Designing a nanobody against a DUF2007 domain-containing protein

The target is a DUF2007 domain-containing protein from Pseudomonadota: MKKLYSSDDHVELQLLKSKLAEEGIICFLKNEAPPAAGEIPPVMAQPELWVIEDQDYAKAMTILQSEMKRLREPRTAWRCPQCGERLEGQFDVCWKCGHSRT

The starting nanobody is: QVQLQESGGGLVQPGGSLRLSCAASGSFDRILFDGWYRQAPGKQREQVATITIDGTLDYADSVKGRFTISRDNAKNTVYLQMNSLKPEDTAVYYCNAMFQITMFGDEESWGQGTQVTVSS

Predicted starting complex, target first:
Amino acid sequence: MKKLYSSDDHVELQLLKSKLAEEGIICFLKNEAPPAAGEIPPVMAQPELWVIEDQDYAKAMTILQSEMKRLREPRTAWRCPQCGERLEGQFDVCWKCGHSRT
Amino acid sequence: QVQLQESGGGLVQPGGSLRLSCAASGSFDRILFDGWYRQAPGKQREQVATITIDGTLDYADSVKGRFTISRDNAKNTVYLQMNSLKPEDTAVYYCNAMFQITMFGDEESWGQGTQVTVSS
Repeated sequence: MKKLYSSDDHVELQLLKSKLAEEGIICFLKNEAPPAAGEIPPVMAQPELWVIEDQDYAKAMTILQSEMKRLREPRTAWRCPQCGERLEGQFDVCWKCGHSRT
Repeated sequence: QVQLQESGGGLVQPGGSLRLSCAASGSFDRILFDGWYRQAPGKQREQVATITIDGTLDYADSVKGRFTISRDNAKNTVYLQMNSLKPEDTAVYYCNAMFQITMFGDEESWGQGTQVTVSS
């Protein structure tokens, strides 16, 4: 097992984990959850994304770097050229008519 | 919720053998990895042996050739066969597993520990 990435951005980590899973890479998050009510952690540990199999590390790192670049790109609203519906930047497909942005 | 139940600890003479068992139960999709850690008094907890979902094994150098980890997937149970036991193997042994609850959720769990004592 090898650590790929550490971040306090739990949403980013979950998106990266999901992308790796889509590519067939088995991974997990460590130190992700906050303590349960009434539990006080002895140390503030940063959440970590890990791969199970060492041979997946190089491929996983490549996917992670590409996905982080995509996630940090400016997201611009767009208008569906098919039906005119206004869509926020995170959507790649028009919900109204099914037209893809690309 | 997931649970780990250890068994098989006890008192043994130097050169003896013990077999630890850790049964997993609860609601989960699969176990991504499981294994064994130990903690002696006044020391940090250390990895002893782990096995991944794909069967990759990892052992601490101090136990290589003496300890064997194995898993019965039908029973969701991991075993540690401990041979040629030494006084320095005396510790509380903890079962550990990473569960995949759903495709988006993982949960790490620890057993309560089982005492292994090798009398000198």

Every structure and outcome here is a computed prediction, not a measurement.

1. Should we prioritize the swap D106->E in the binder's CDR3? Result: no, predicted binding falls, and the starting design remains the incumbent. Binder D106 forms a salt bridge with target K17, rests against F28 and hydrogen-bonds to the backbone of L29. The mutant cannot be placed reliably. Glutamate keeps the charge, so its extra length may be the difficulty.

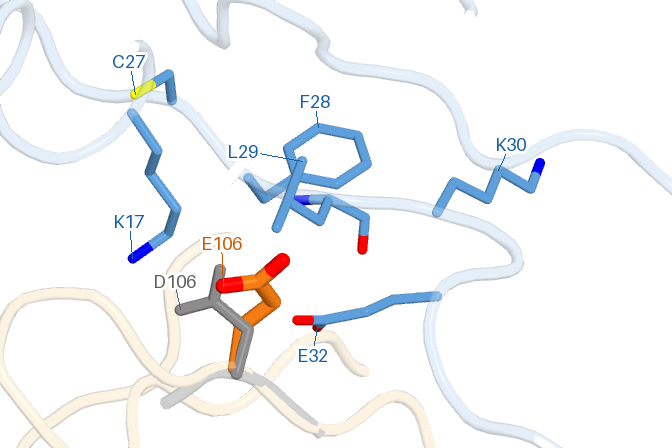
Binder D106->E near target K17, F28 and L29, with the old side chain gray, the new one orange and target residues blue. Throughout, dashed lines are the polar contacts of just the one model drawn; the text follows the consensus of the predictions, so the two can differ.

2. What does M103->L in CDR3 do to target engagement? Result: probably little, so the incumbent stays. The backbone of binder M103 hydrogen-bonds to target K17, whereas leucine makes no lasting contact. That bond appears dispensable here.

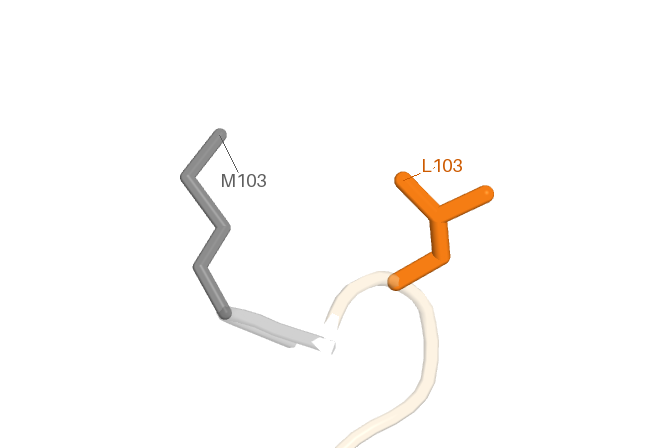
Binder M103->L, with no target residue near enough to draw.

3. Which way does affinity move with T52->A in CDR2 plus M98->D and F104->E in CDR3? Result: sharply downward in the prediction. In the incumbent, T52 touches target I52 and hydrogen-bonds to E53, binder M98 lies against target F28, and binder F104 grazes target Q14, K17 and S18. The mutant has no dependable pose. Removing a hydroxyl or putting a charge beside an aromatic ring could each hurt, but their effects cannot be separated.

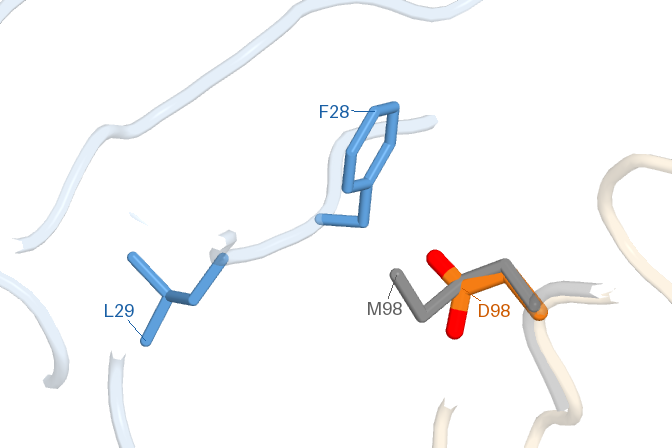
Binder M98->D with target F28 and L29.

4. Is a mutant with L32->F in CDR1 plus T52->R and D54->I in CDR2 worth prioritizing? Result: no, computed binding falls steeply. Binder L32 only brushes target I26, C27, F28 and I52, while binder T52 and D54 both meet target E53. Arginine might seem a natural partner for that glutamate, yet no convincing complex emerges. Added bulk at binder positions 32 and 52 is one possible cause.

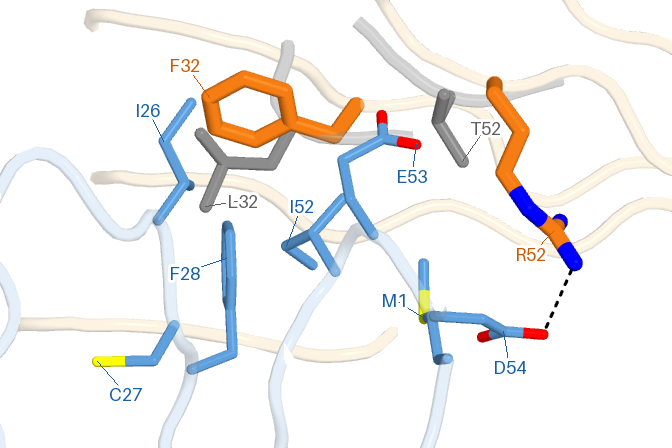
Binder L32->F and T52->R with target I26, F28, I52 and E53.

5. What consequence would you expect from D106->V in CDR3? Result: engagement is predicted to be about the same, and the incumbent is kept. Valine gives up the bonds to target K17 and L29 but still leans on F28, in a different pose. The salt bridge therefore seems replaceable, perhaps when another arrangement offers nonpolar contact in return.

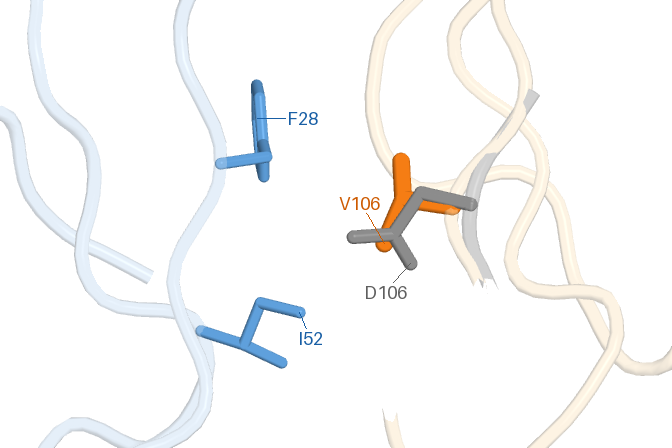
Binder D106->V with target F28 and I52.

6. In which direction do L32->V, I53->P and D106->S, one in each CDR, shift affinity? Result: downward, as modelled. Binder L32 and I53 both lightly touch target I26, and binder D106 holds target K17 and L29. The mutant's placement is uncertain. Proline could distort CDR2, and serine offers neither aspartate's charge nor valine's nonpolar surface, but no swap can be singled out.

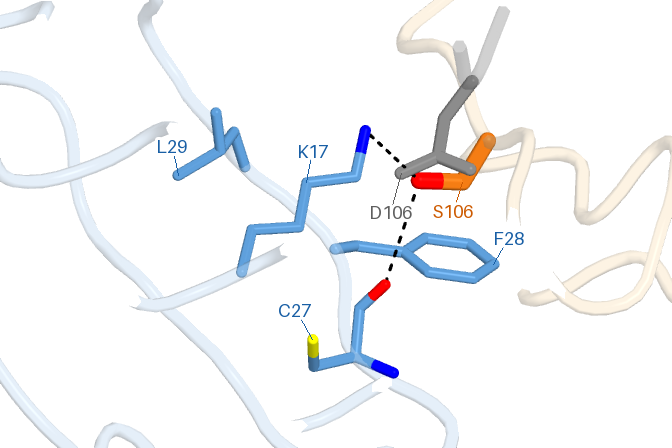
Binder D106->S with target K17, F28 and L29.

7. Does T56->K in CDR2 deserve priority? Result: not particularly, since predicted binding hardly changes, and threonine stays. Binder T56 hydrogen-bonds to target E53, while lysine reaches target D54 and forms a salt bridge. Binder T52 also loses its bond to target E53, so the new ion pair may merely repay what is lost.

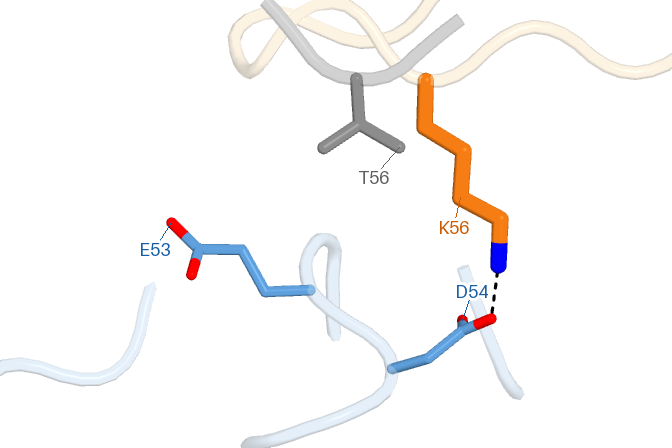
Binder T56->K with target E53 and D54.

8. How does engagement respond to L32->F in CDR1 with I53->L and D54->W in CDR2? Result: it is predicted to be much weaker. Binder L32 and I53 skim the patch around target I26, and binder D54 sits against target E53. Although the mutant removes that pairing of like charges, it finds no reliable pose. Two large aromatic groups may be more than this region accommodates.

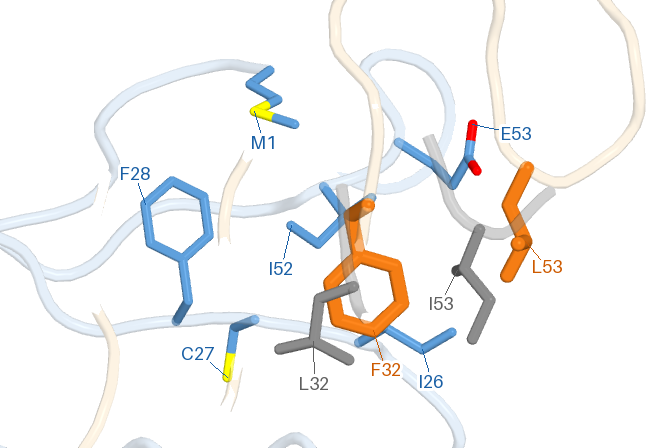
Binder L32->F and I53->L with target I26, F28, I52 and E53.

9. Where does affinity go with L32->V alone in CDR1? Result: strongly upward in the prediction, and this mutant becomes the incumbent. Leucine made only glancing contact, but valine nestles against target I26 and I52. The pose shifts, bringing binder T52 against target E53 and binder M98 against target M1 and K30, while binder F33 leaves target F28. The shorter, branched side chain plausibly lets the surfaces seat more closely. Mutant 6 carried this same swap, so its companions there evidently masked the benefit.

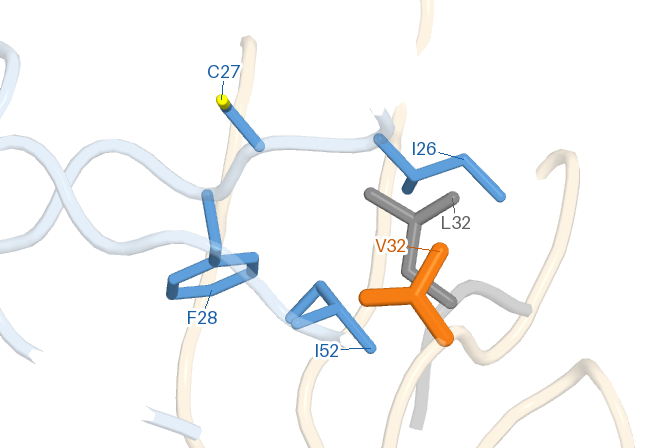
Binder L32->V with target I26, C27, F28 and I52.

10. Should T52->H in CDR2 be among the binders we make first? Result: no, expected binding drops heavily. Binder T52 now fits against target I52 and E53 while hydrogen-bonding to the latter. Histidine can also form hydrogen bonds, but it yields no trustworthy pose, suggesting that its ring cannot reproduce threonine's compact fit.

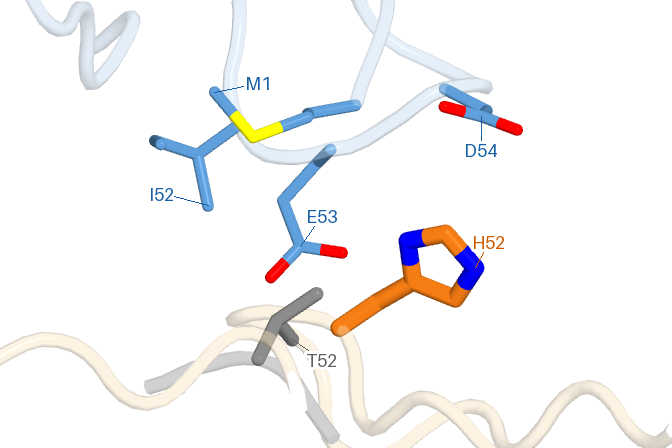
Binder T52->H with target M1, I52, E53 and D54.

11. What follows for engagement from R30->I in CDR1 with F104->Y and E107->K in CDR3? Result: a large predicted weakening. Binder R30, F104 and E107 scarcely reach target I26, E32 and F28, respectively, and the mutant's position is unresolved. Such marginal contacts do not explain the loss.

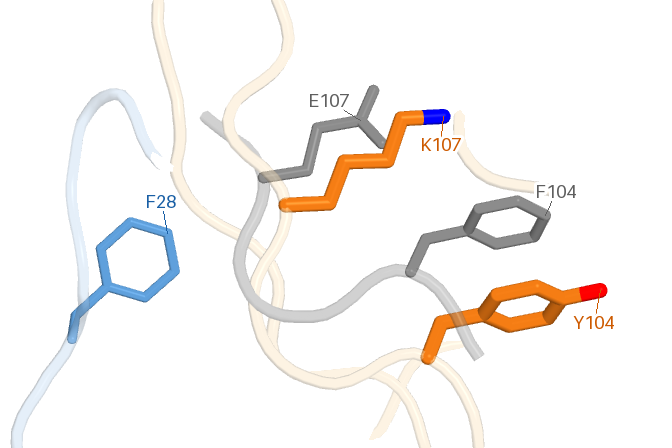
Binder E107->K and F104->Y with target F28.

12. Which way do T56->S in CDR2 and F99->Y and D106->N in CDR3 push affinity? Result: far downward, as computed. Binder T56 bonds to target E53, and binder F99 brushes target F28. Binder D106 engages target K17, F28 and L29, and its backbone now bonds to target E32, despite their like charges. No clear pose remains. Asparagine cannot keep the salt bridge, which may matter in this arrangement, though valine was tolerated earlier and two other swaps are present.

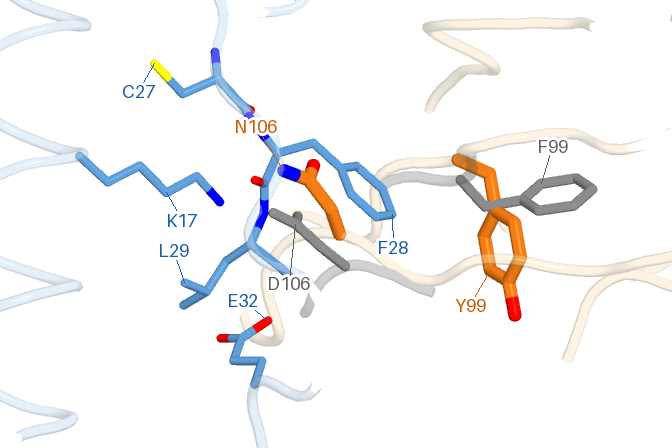
Binder D106->N and F99->Y with target K17, F28, L29 and E32.

13. Would you prioritize M98->W in CDR3? Result: better not, as modelled binding falls sharply. Binder M98 lies against target M1, F28 and K30, and with tryptophan the complex becomes uncertain. A flexible methionine can presumably bend among these neighbors where a rigid double ring cannot.

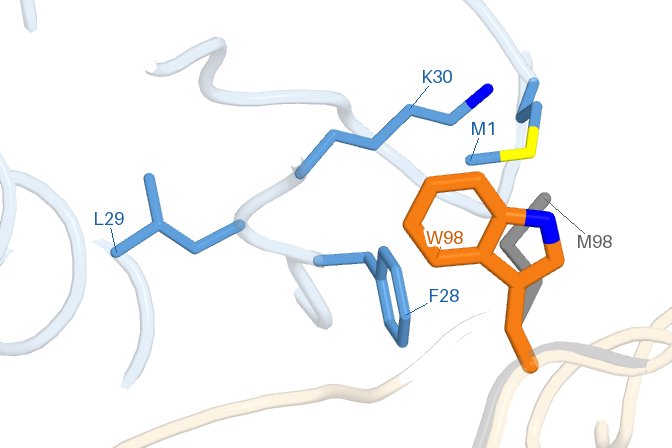
Binder M98->W with target M1, F28, L29 and K30.

14. What happens to engagement with F33->D in CDR1 plus M98->L and D106->Y in CDR3? Result: it is expected to weaken greatly. Binder F33 covers target M1 and I52, while binder M98 and D106 both meet target F28. The mutant has no settled placement. A charge facing a nonpolar patch is a reasonable suspect, but the altered shapes in CDR3 could matter as much.

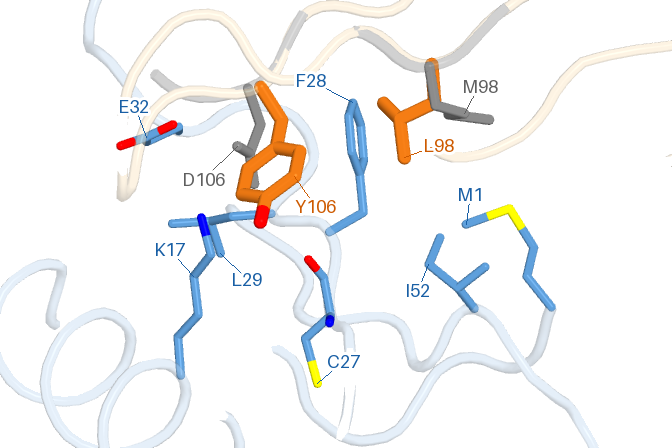
Binder D106->Y and M98->L with target M1, K17, F28 and L29.

15. In which direction does affinity shift with F33->V, D54->V and E107->L, one in each CDR? Result: predicted affinity rises, and all three swaps enter the incumbent. Binder V33 keeps contact with target I52 but releases M1. Binder V54 still rests on target E53, now without a like charge. Binder L107 only grazes target F28, as glutamate did, and binder Q100 newly presses on that ring. Relief of repulsion is an appealing explanation, although it is not tested alone.

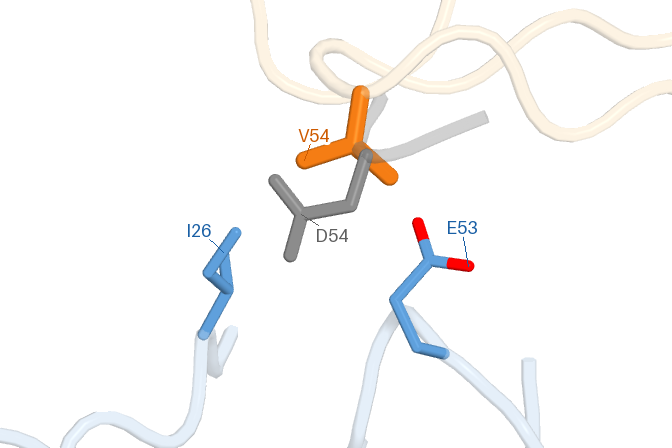
Binder D54->V with target I26 and E53.

16. Should we give priority to V33->L in CDR1, V54->G in CDR2 and G105->Y in CDR3? Result: yes, computed binding rises, making this the new incumbent. Binder position 33 trades target I52 for M1, and binder G54 replaces packing against target E53 with a backbone hydrogen bond. Binder position 105 has no persistent contact before or after, yet the backbones of neighboring M103 and F104 gain bonds to target K17 and Q14, while binder Q100 leaves target F28. The loops may be settling into better shapes, with the credit belonging to the set.

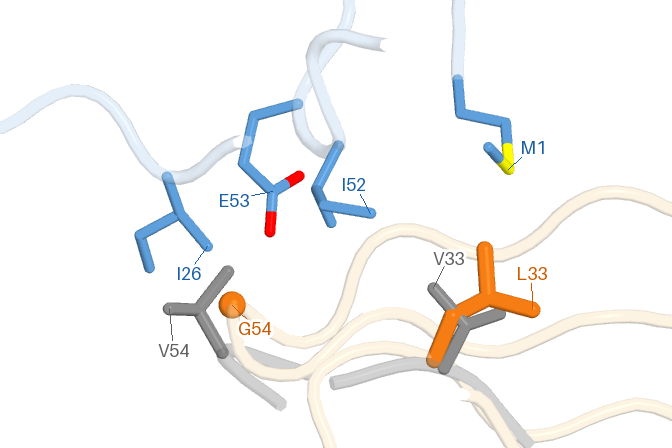
Binder V33->L and V54->G with target M1, I26, I52 and E53.

17. What do T52->Y in CDR2 and F99->M and D106->A in CDR3 mean for engagement? Result: it is predicted to be far weaker. Binder F99 hardly meets target F28, but binder T52 holds target I52 and E53, and binder D106 holds target K17, F28 and L29. The mutant cannot be positioned with confidence. Tyrosine may crowd threonine's site, and alanine cannot supply aspartate's polar bonds.

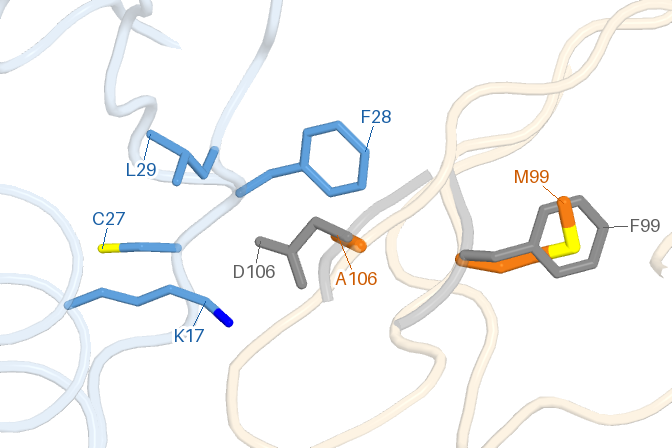
Binder D106->A and F99->M with target K17, C27, F28 and L29.

18. Which way does Q100->I in CDR3 move affinity? Result: steeply downward in the prediction, so glutamine stays. Binder Q100 hydrogen-bonds to the backbone of target C27. Isoleucine instead contacts target I26, F28 and I52 in another pose. The added nonpolar contact apparently does not compensate for losing that bond and the earlier arrangement.

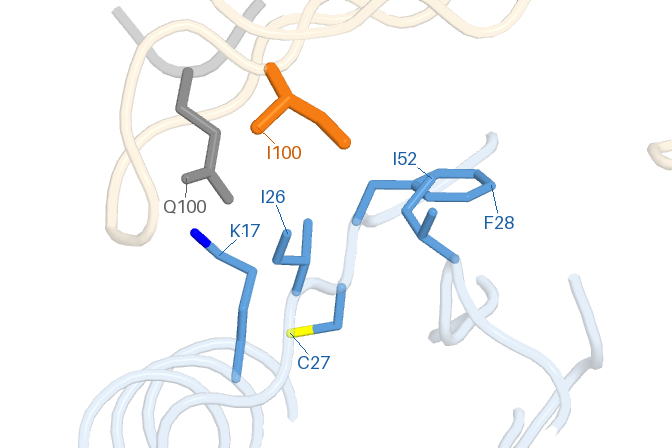
Binder Q100->I with target I26, C27, F28 and I52.

The best design is mutant 16, which carries L32->V, F33->L, D54->G, G105->Y and E107->L and is predicted to bind far better than the start, through a confidently modelled interface: QVQLQESGGGLVQPGGSLRLSCAASGSFDRIVLDGWYRQAPGKQREQVATITIGGTLDYADSVKGRFTISRDNAKNTVYLQMNSLKPEDTAVYYCNAMFQITMFYDLESWGQGTQVTVSS

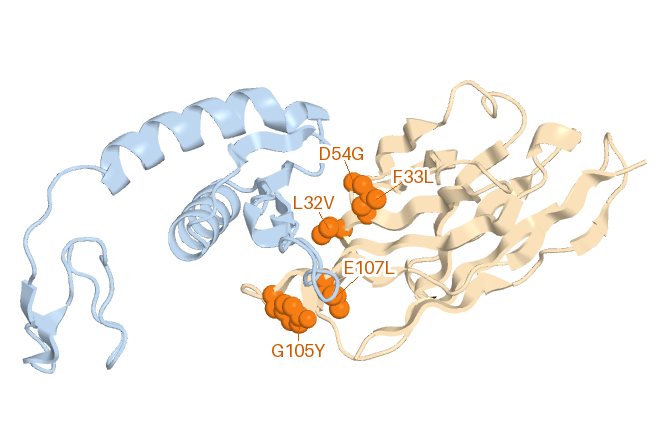
The final complex, with the target pale blue, the binder pale orange and side chains that differ from the start as orange spheres.

What, then, does this target want? On its nonpolar patch, the predictions favor modest or flexible side chains: binder V32 against target I26 and I52, the clearest single gain, and binder M98 against target M1 and F28. Binder L33 also covers target M1, though it arrived with other swaps. Around target E53, they favor a compact hydrogen-bonding threonine at binder position 52 and, on the evidence of combined swaps, a small uncharged residue at 54. Binder T56 adds a hydrogen bond there, although lysine is tolerated.

In CDR3, the predictions favor keeping binder Q100 for the backbone of target C27 and binder D106 for target K17, F28 and L29, with valine at 106 only breaking even in a different pose. The backbones of binder M103 and F104 reach the target's helix at K17 and Q14, and binder E108 lies against target F28. The predictions argue against larger side chains at binder position 52, tryptophan at 98, isoleucine at 100 and glutamate at 106, and, less certainly, against bulky aromatics at 32 and 54 or aspartate at 33 and 98.